Design review of a minibinder against a pentapeptide repeat protein

The binder covered a surface near the C-terminal end of the target sequence, made up of a short strand, a loop with exposed backbone groups, a helix bearing hydrophobic side chains and an arginine, and a tail ending in phenylalanine. The target was a pentapeptide repeat-containing protein from Nocardia panacis, possibly a single domain of it, and the binder was an 87-residue minibinder.

Target sequence: MNLTGVALPGTDLRALCLPGARLSNADLRRADLRGAFLADADLRGANLTEANLAGAHLTNADLTGTRCDGANLREADLAGATMIATSLEATDLTDAHGAPRSLRDTVLTAAKGLSPDRIRDFYRATSEDGF

Starting binder sequence: MIKEDLRKVVEAAKEDPDAASEEGIEEFFDQLEEIADKYEGEELSEERMQKLKNKIKNLRSIAELAPGDEELMEDILDDLYEIVESL

Computed backbone of the complex, before any changes:
């Protein structure tokens, strides 16, 4: 489904099934995406500031250049997600699981809730594409 | 010389028993950022300097997730040591 550049701020999108969706540059600020199926989704450049992604399925999603500041990612599945140049400032990552593919150039200032094993996964993802 | 200044800070942190503390992390990364700012526009190309600054910020945000995790901080310091030696 092509939703490139769509503007849906503050919208209730709970449990939508959008695997492989094209959401690049979408405005999803404050959207409710709890439990959304976003596996393999293209979210490059999307704005997820303060969005609620608790329990969202983001496996292999492309979050390159995405803004997730203040987002709720509690219990989200981030396995294989690409988070290059992603902003995760003040993001709640409590019980988030899965190892991201890359965290190169990503800012996690004041992010919280990652378990020690997940912090190790995130650290390893910082070097995926070299120095 | 940016390489020499960075090396001194990384080497001192490797010998500091409190490097992984919240205050140790703050002091260490503040020193690295100060050095990078001091040498802006000098020895490194703009592209390489930006990559260095991005890596420092990235690793700082990881270290700040786990104050007191000595093993993680040791790994981060080893990574930074190798980065500095590659300059």
């Amino acid at each position: 489904m092509n939703l490139t550049g769509v503007a849906l701020p503050g919208t209730d999108l709970r449990a939508l099934c959008l695997p492989g969706a094209r959401l690049s540059n979408a405005d999803l600020r404050r959207a409710d995406l709890r439990g959304a199926f976003l596996a393999d989704a293209d979210l490059r450049g999307a704005n997820l500031t303060e969005a609620n992604l608790a329990g969202a399925h983001l496996t292999n999603a492309d979050l390159t250049g995405t803004r997730c500041d203040g987002a709720n990612l509690r219990e989200a599945d981030l396995a294989g997600a690409t988070m290059i140049a992603t902003s995760l400032e003040a993001t709640d990552l409590t019980d988030a699981h899965g190892a991201p593919r890359s965290l190169r150039d990503t800012v996690l200032t004041a992010a919280k809730g990652l378990s020690p094993d997940r912090i190790r996964d995130f650290y390893r993802a910082t070097s995926e594409d070299g120095f | 010389m940016i390489k020499e200044d960075l090396r001194k800070v990384v080497e001192a942190a490797k010998e500091d028993p409190d490097a992984a503390s919240e205050e140790g992390i703050e002091e260490f990364f503040d020193q690295l950022e100060e050095i990078a700012d001091k040498y802006e526009g000098e020895e490194l190309s703009e592209e390489r300097m930006q990559k260095l600054k991005n890596k420092i910020k990235n690793l700082r945000s990881i270290a700040e997730l786990a104050p007191g995790d000595e093993e993680l901080m040791e790994d981060i310091l080893d990574d930074l040591y190798e980065i500095v030696e590659s300059l």

At the start, the binder's third helix met the target's strand and loop through Asn58, Ser61 and Leu65, its helix through Leu59 and Ile62, and its tail through Lys51 and Lys55. The fourth helix faced target Arg120, Tyr123 and Phe131. All structures and effects on binding described here were computed, and none was measured. Each round was compared with the parent, meaning the best design up to that point. Residues belong to the binder unless marked as the target's.

Round 1. Leu72Phe scored below the parent. Leu72, on the fourth helix, had rested against target Arg120 and Tyr123, and the phenylalanine kept both while reaching target Ile119. Although new contacts appeared elsewhere, Ile62 lost its packing with target Phe122, as did Asp75 with target Tyr123. The larger ring may have disturbed the fit of its neighbors.

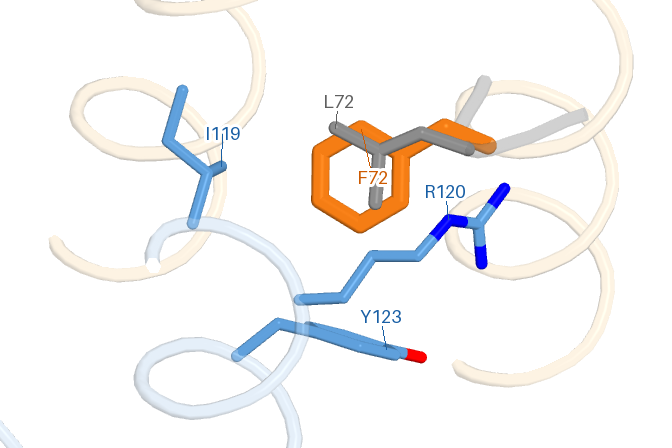
Leu72Phe, with the old side chain in gray, the new one in orange, and target Ile119, Arg120 and Tyr123 in blue. Each close-up shows one of several predicted models, with close polar atoms joined by dashes; some don't hold up in repeat predictions, and the text doesn't count them.

Round 2. Glu71Lys left the modelled interface about as good as before and was not kept. This fourth-helix residue gave up a salt bridge to target Arg120 and simply lay against it, while Ser61 gained a hydrogen bond to the backbone of target Leu108. Tolerance of a reversed charge suggested that this bridge contributed little, or that the new bond offset its loss.

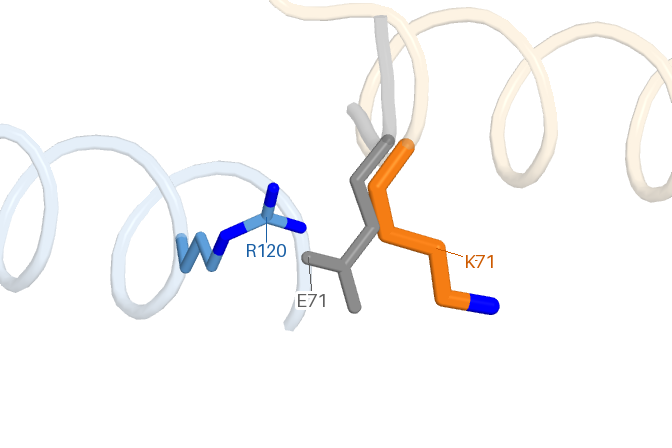
Glu71Lys beside target Arg120.

Round 3. Leu72Asn was strongly disfavored by the calculation. The binder could no longer be placed reliably on the target, so there were no new contacts to inspect. A small polar amide was probably a poor substitute for leucine against the ring of target Tyr123 and the aliphatic stem of target Arg120.

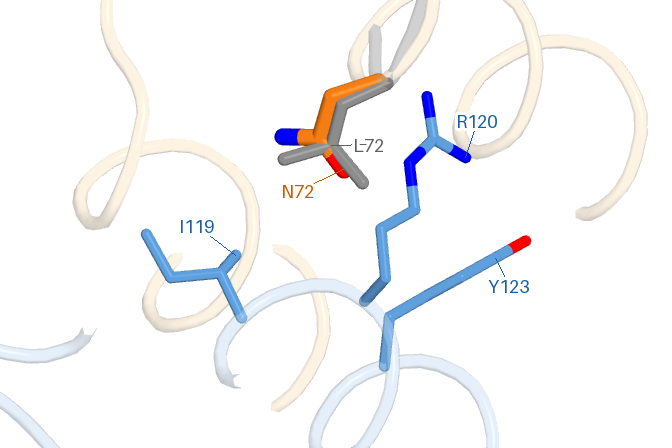
Leu72Asn laid onto the parent's pose, with target Ile119, Arg120 and Tyr123.

Round 4. With Lys55Met, on the third helix, the modelled interface deteriorated. Methionine preserved the contact with target Phe131 but could not donate lysine's hydrogen bond to the backbone of target Thr126. Added packing by Asn54, Ile62 and Leu87 did not make up the difference, which pointed to a useful role for the polar tip.

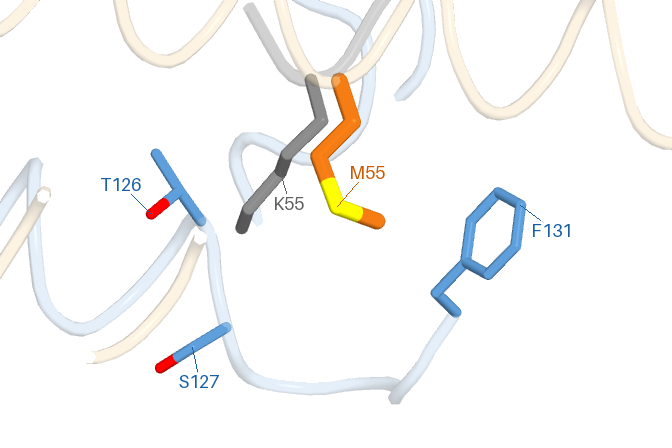
Lys55Met with target Thr126, Ser127 and Phe131.

Round 5. Lys55Arg and Leu59Gln together scored about level with the parent, which stayed in place. Arginine retained the bond to the backbone of target Thr126 but lost contact with target Phe131. One helical turn away, glutamine exchanged leucine's packing against target Tyr123 for a hydrogen bond to target Thr126, and Ser61 bonded to the backbone of target Leu108. The polar gains may have balanced the lost packing.

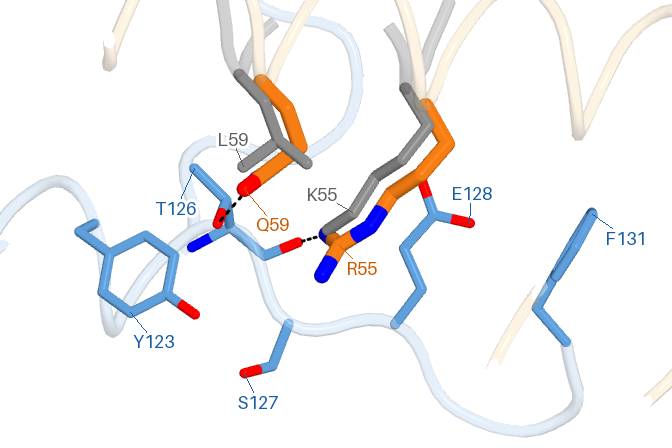
Lys55Arg and Leu59Gln with target Tyr123, Thr126, Ser127, Glu128 and Phe131.

Round 6. Leu72Trp was expected to reduce affinity sharply, and it yielded no dependable binding arrangement. The indole was probably too bulky for the space beside target Arg120 and Tyr123. With two aromatic residues and one polar residue all behind leucine, the position appeared to prefer a medium-sized aliphatic side chain.

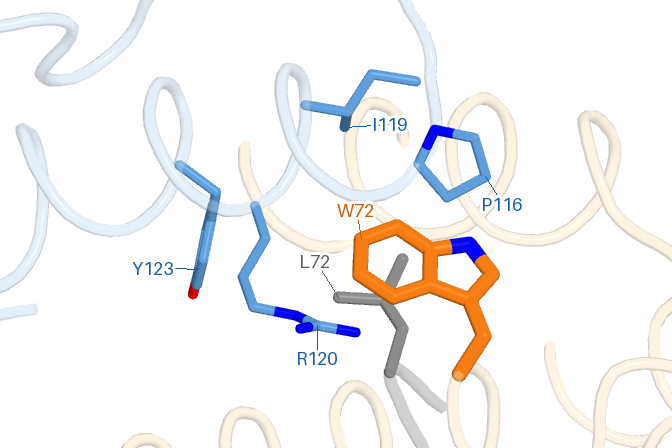
Leu72Trp near target Pro116, Ile119, Arg120 and Tyr123.

Round 7. Arg48Met and Asp69Tyr improved the modelled interface, and both passed into the new parent. On the third helix, Arg48 had made no lasting contact, whereas methionine reached target Phe131. In the loop before the fourth helix, Asp69 had only grazed target Arg120, whereas tyrosine hydrogen-bonded to it and lay against target Pro116. Ser61 and Ile62 also gained contacts with target Leu108. Each change offered nonpolar surface to a ring at one end of the site, but the round did not separate their effects.

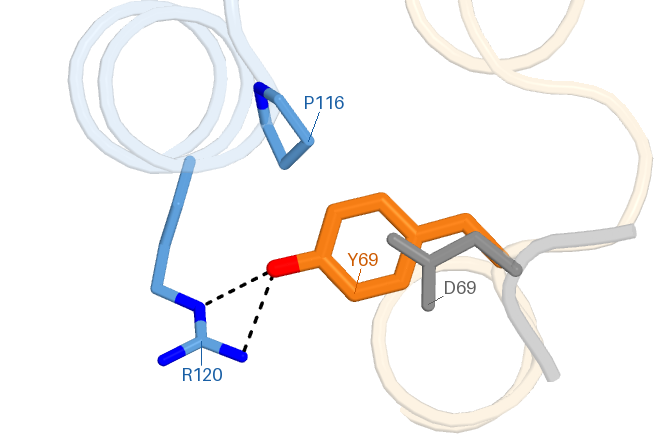
Asp69Tyr with target Pro116 and Arg120.

Round 8. Leu65Arg scored far below the new parent, with the binder's position left uncertain. Leu65, at the end of the third helix, had nestled against target Ala111 and Ile119. That nonpolar patch presumably offered little compensation for burying a long, charged side chain.

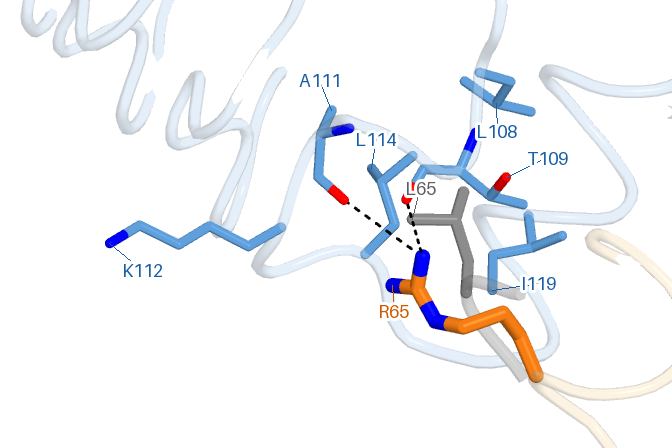
Leu65Arg among target Leu108, Ala111, Lys112, Leu114 and Ile119.

Round 9. Glu42Lys, combined with the reversion Tyr69Asp, made no appreciable difference to predicted affinity, and neither was adopted. Loop position 42 had no persistent target contact in either form. The restored aspartate formed a salt bridge with target Arg120 in place of tyrosine's hydrogen bond and its packing against target Pro116. This hinted that Met48 mattered more in round 7, although the accompanying change left that unproven.

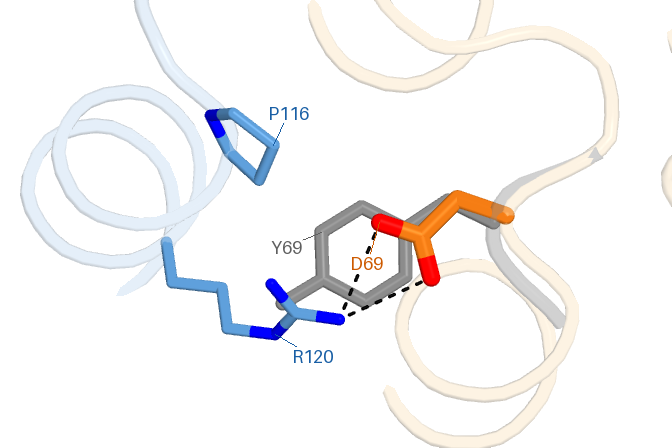
Tyr69Asp beside target Pro116 and Arg120.

Round 10. Tyr69Asp paired with Ile83Val was disfavored by the calculation. Asp69 again bridged to target Arg120, and the valine on the fourth helix still touched target Phe131, but Lys51 lost a hydrogen bond that the parent made to the backbone of target Gly130. Since the reversion had been tolerated in round 9, the shorter side chain at 83 was the likelier cause, perhaps by supporting the target's tail less well.

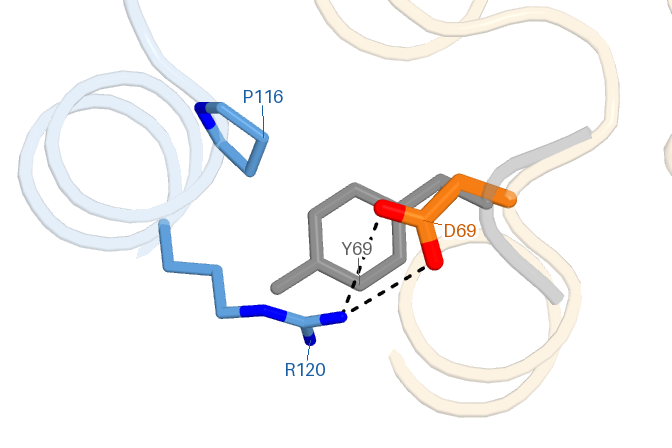
The Tyr69Asp change of this pair, with target Pro116 and Arg120.

Round 11. Lys51Ile was expected to reduce affinity. Isoleucine stayed against target Phe131 but could not bond to the backbone of target Gly130, and Lys55 lost its own contact with target Phe131. As in round 4, a purely hydrophobic residue seemed to do only part of the work of a lysine, which can pack with its stem and donate a hydrogen bond from its tip.

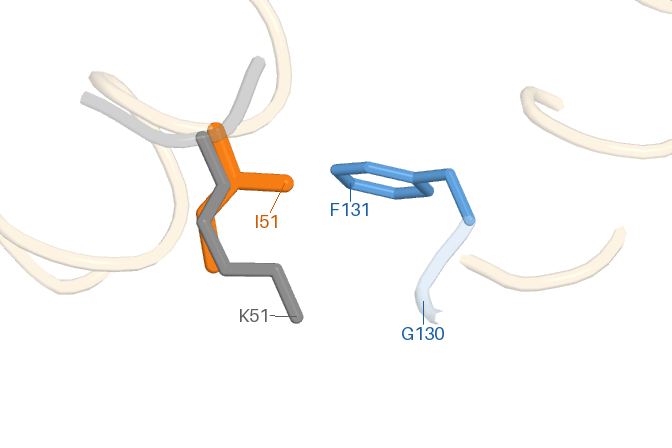
Lys51Ile with target Gly130 and Phe131.

Round 12. When Lys57Glu and Leu65Phe were made together, the modelled interface deteriorated severely and no trustworthy complex emerged. In the parent, Lys57 had touched target Val107, and Leu65 target Ala111 and Ile119. A rigid ring at 65 might have crowded that patch, but the charge reversal at 57 could also have been responsible.

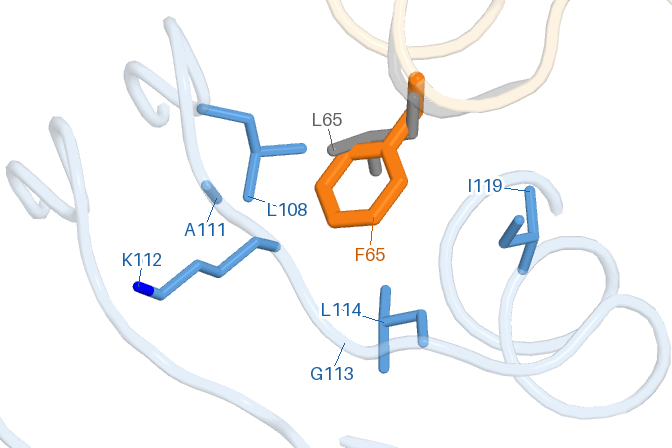
Leu65Phe near target Leu108, Ala111, Leu114 and Ile119.

Round 13. Lys55Phe with Ser61Ile scored far below the parent and gave no well-defined placement. Both original third-helix residues had hydrogen-bonded to the target's backbone, Lys55 at target Thr126 and Ser61 at target Leu108. Neither new side chain could form such a bond, and both added bulk, so either might explain the decline.

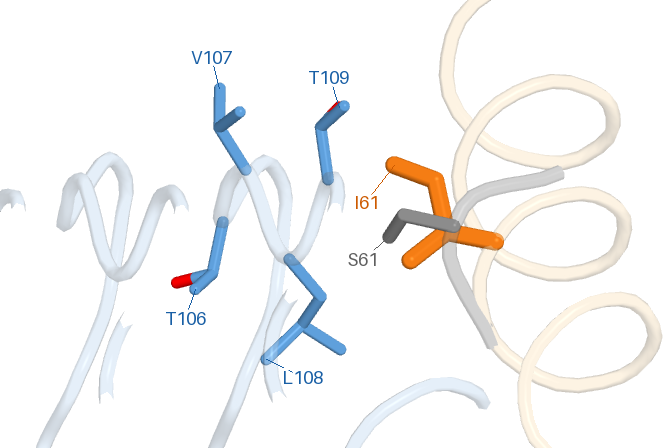
Ser61Ile alongside target Thr106, Val107, Leu108 and Thr109.

Round 14. Leu52Met and Ser61Thr were heavily disfavored as a pair, again without a reliable model of the complex. Leu52 had only brushed target Phe131, while Ser61 had both bonded to and packed against target Leu108. Threonine keeps a hydroxyl, so its extra methyl may have been hard to accommodate next to the target's loop, though an effect of the methionine could not be excluded.

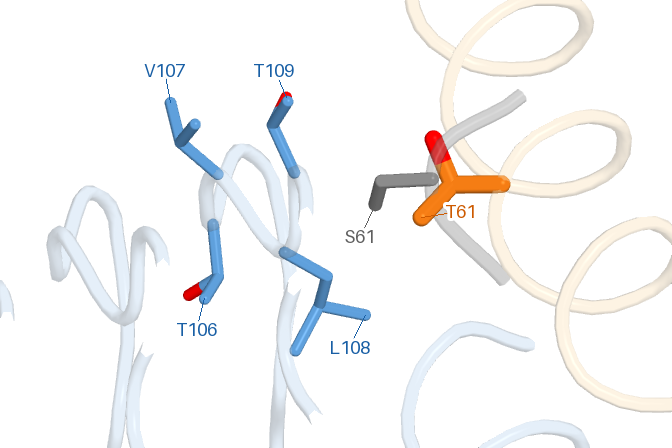
Ser61Thr with target Thr106, Val107, Leu108 and Thr109.

Round 15. Asn58Asp was expected to enhance affinity and was carried forward. On the third helix, asparagine had bonded to the backbone of target Leu103 and Thr106 and touched target Thr126. Aspartate instead lay against target Arg104 and bonded to the backbone of target Asp105, despite that residue's nearby negative charge. Leu65 gained contact with target Leu108 and Leu87 with target Phe131, while Lys57, Ser61 and Ile62 lost contacts with the target's loop. Attraction to the arginine may have helped, but these mixed shifts did not fully explain the gain.

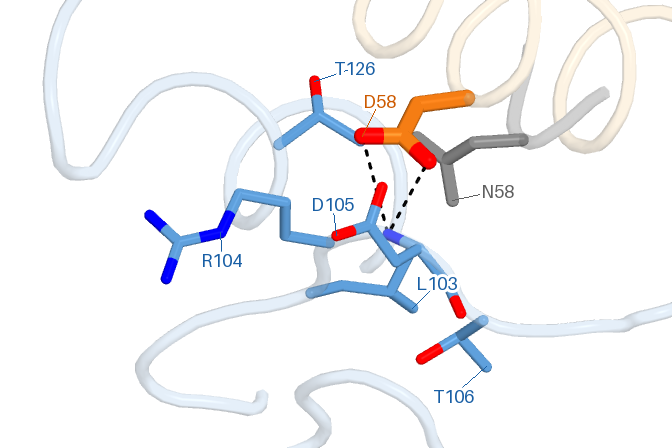
Asn58Asp with target Leu103, Arg104, Asp105, Thr106 and Thr126.

Round 16. Met48Gly plus Ser61Trp scored far below the updated parent, and the binding mode was unresolved. Glycine removed a side chain that had met target Phe131, and it also tends to destabilize helices. Ser61 by now only skimmed target Thr106 and Leu108, yet there may have been too little room for tryptophan. The two effects could not be told apart.

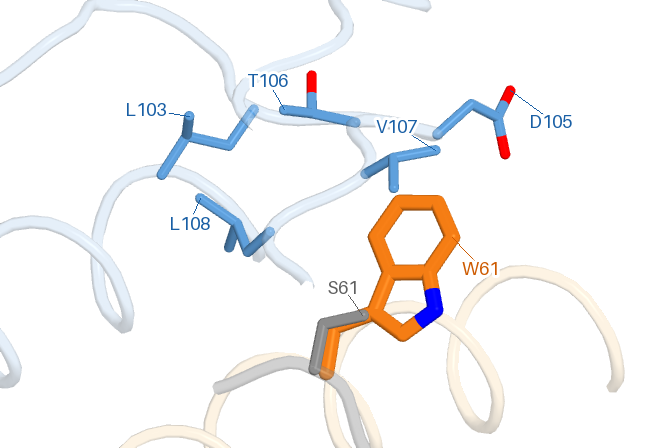
Ser61Trp near target Leu103, Asp105, Thr106, Val107 and Leu108.

Round 17. Leu87Val was neither favored nor disfavored, so leucine remained. Shortening the binder's last residue removed its contact with target Phe131. That contact was probably peripheral, since several other binder side chains surrounded the same ring.

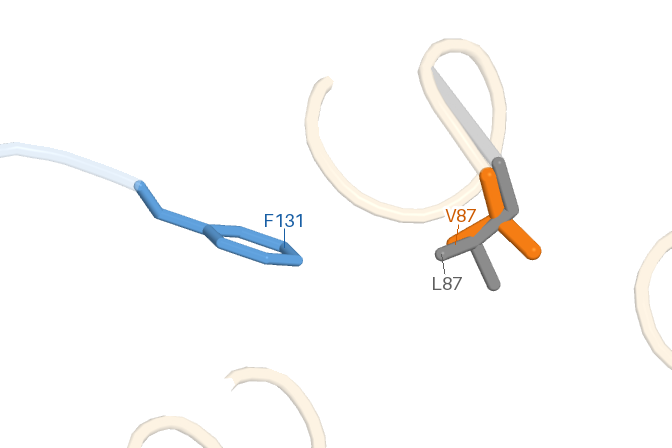
Leu87Val and target Phe131.

Round 18. Leu59Phe and Ala66Ile made the modelled interface deteriorate markedly. Phenylalanine kept leucine's contact with target Tyr123. Isoleucine, in the loop after the third helix, kept alanine's contact with target Ile119 and added target Pro116, and Tyr69 gained packing against target Arg120. The contacts did not account for the drop, although strain from the larger side chains was one possibility.

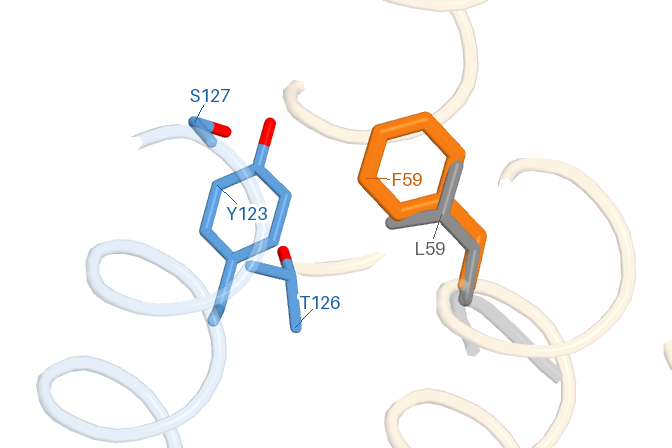
Leu59Phe with target Tyr123, Thr126 and Ser127.

Round 19. Leu52Tyr was expected to reduce affinity greatly, and no convincing bound arrangement was found. In this parent, Leu52 on the third helix had rested against target Phe131. A larger ring with a polar hydroxyl may have crowded that site or upset the packing of the binder's own helices.

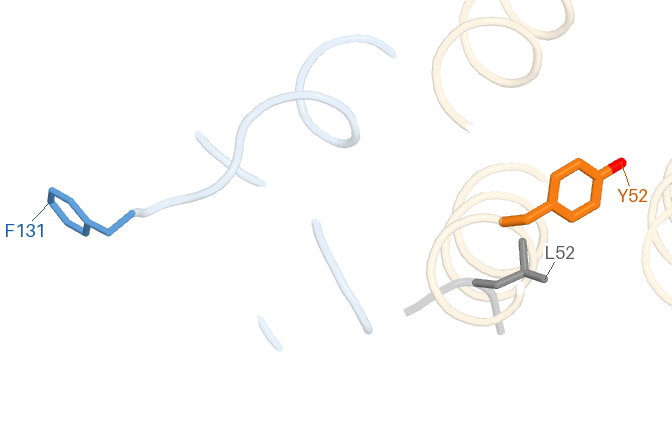
Leu52Tyr beside target Phe131.

The best design was the one from round 15, carrying Arg48Met, Asn58Asp and Asp69Tyr. It scored far above the starting binder, and its interface was predicted with confidence.

Final binder sequence: MIKEDLRKVVEAAKEDPDAASEEGIEEFFDQLEEIADKYEGEELSEEMMQKLKNKIKDLRSIAELAPGYEELMEDILDDLYEIVESL

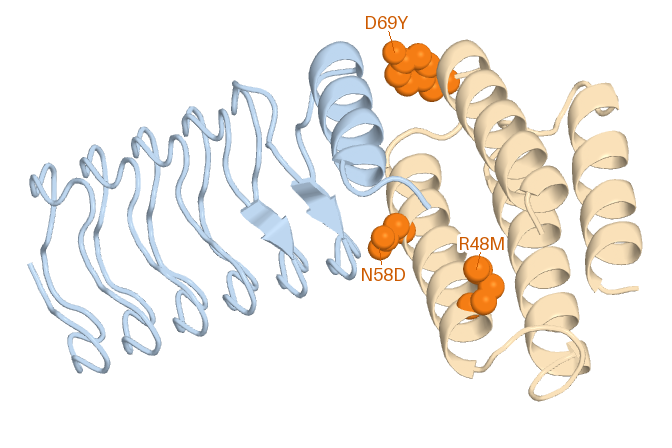
The final complex, with the target in pale blue, the binder in pale orange and the side chains that differ from the start as orange spheres.

The predictions favored a compact aliphatic center: Leu59, Ile62, Leu72 and Ile76 around target Tyr123, and Leu65 and Ala66 against target Ile119. Leucine beat every alternative tried at 72 and far outscored arginine at 65. Beside this center, Asp75 formed a salt bridge with target Arg120 and Asp79 a hydrogen bond with target Tyr123. Positions 62, 75, 76 and 79 were never varied, so their roles rested on modelled contacts alone.

Around target Phe131, the favored arrangement combined hydrophobic Met48, Leu52 and Ile83 with long hydrogen-bond donors at 51 and 55. Aspartate was preferred over asparagine at 58, near target Arg104, and was the only gain traced to a single change. Positions 69, 71 and 87 appeared more permissive.

The calculations argued against aromatic or small polar residues at 72, arginine at 65, tyrosine at 52, and hydrophobic replacements for Lys51 or Lys55. Every variant that enlarged Ser61 also scored far below its parent, as did those with phenylalanine at 59 or 65. Each of these carried a second change, so keeping 61 small and keeping rings out of 59 and 65 was the more tentative lesson.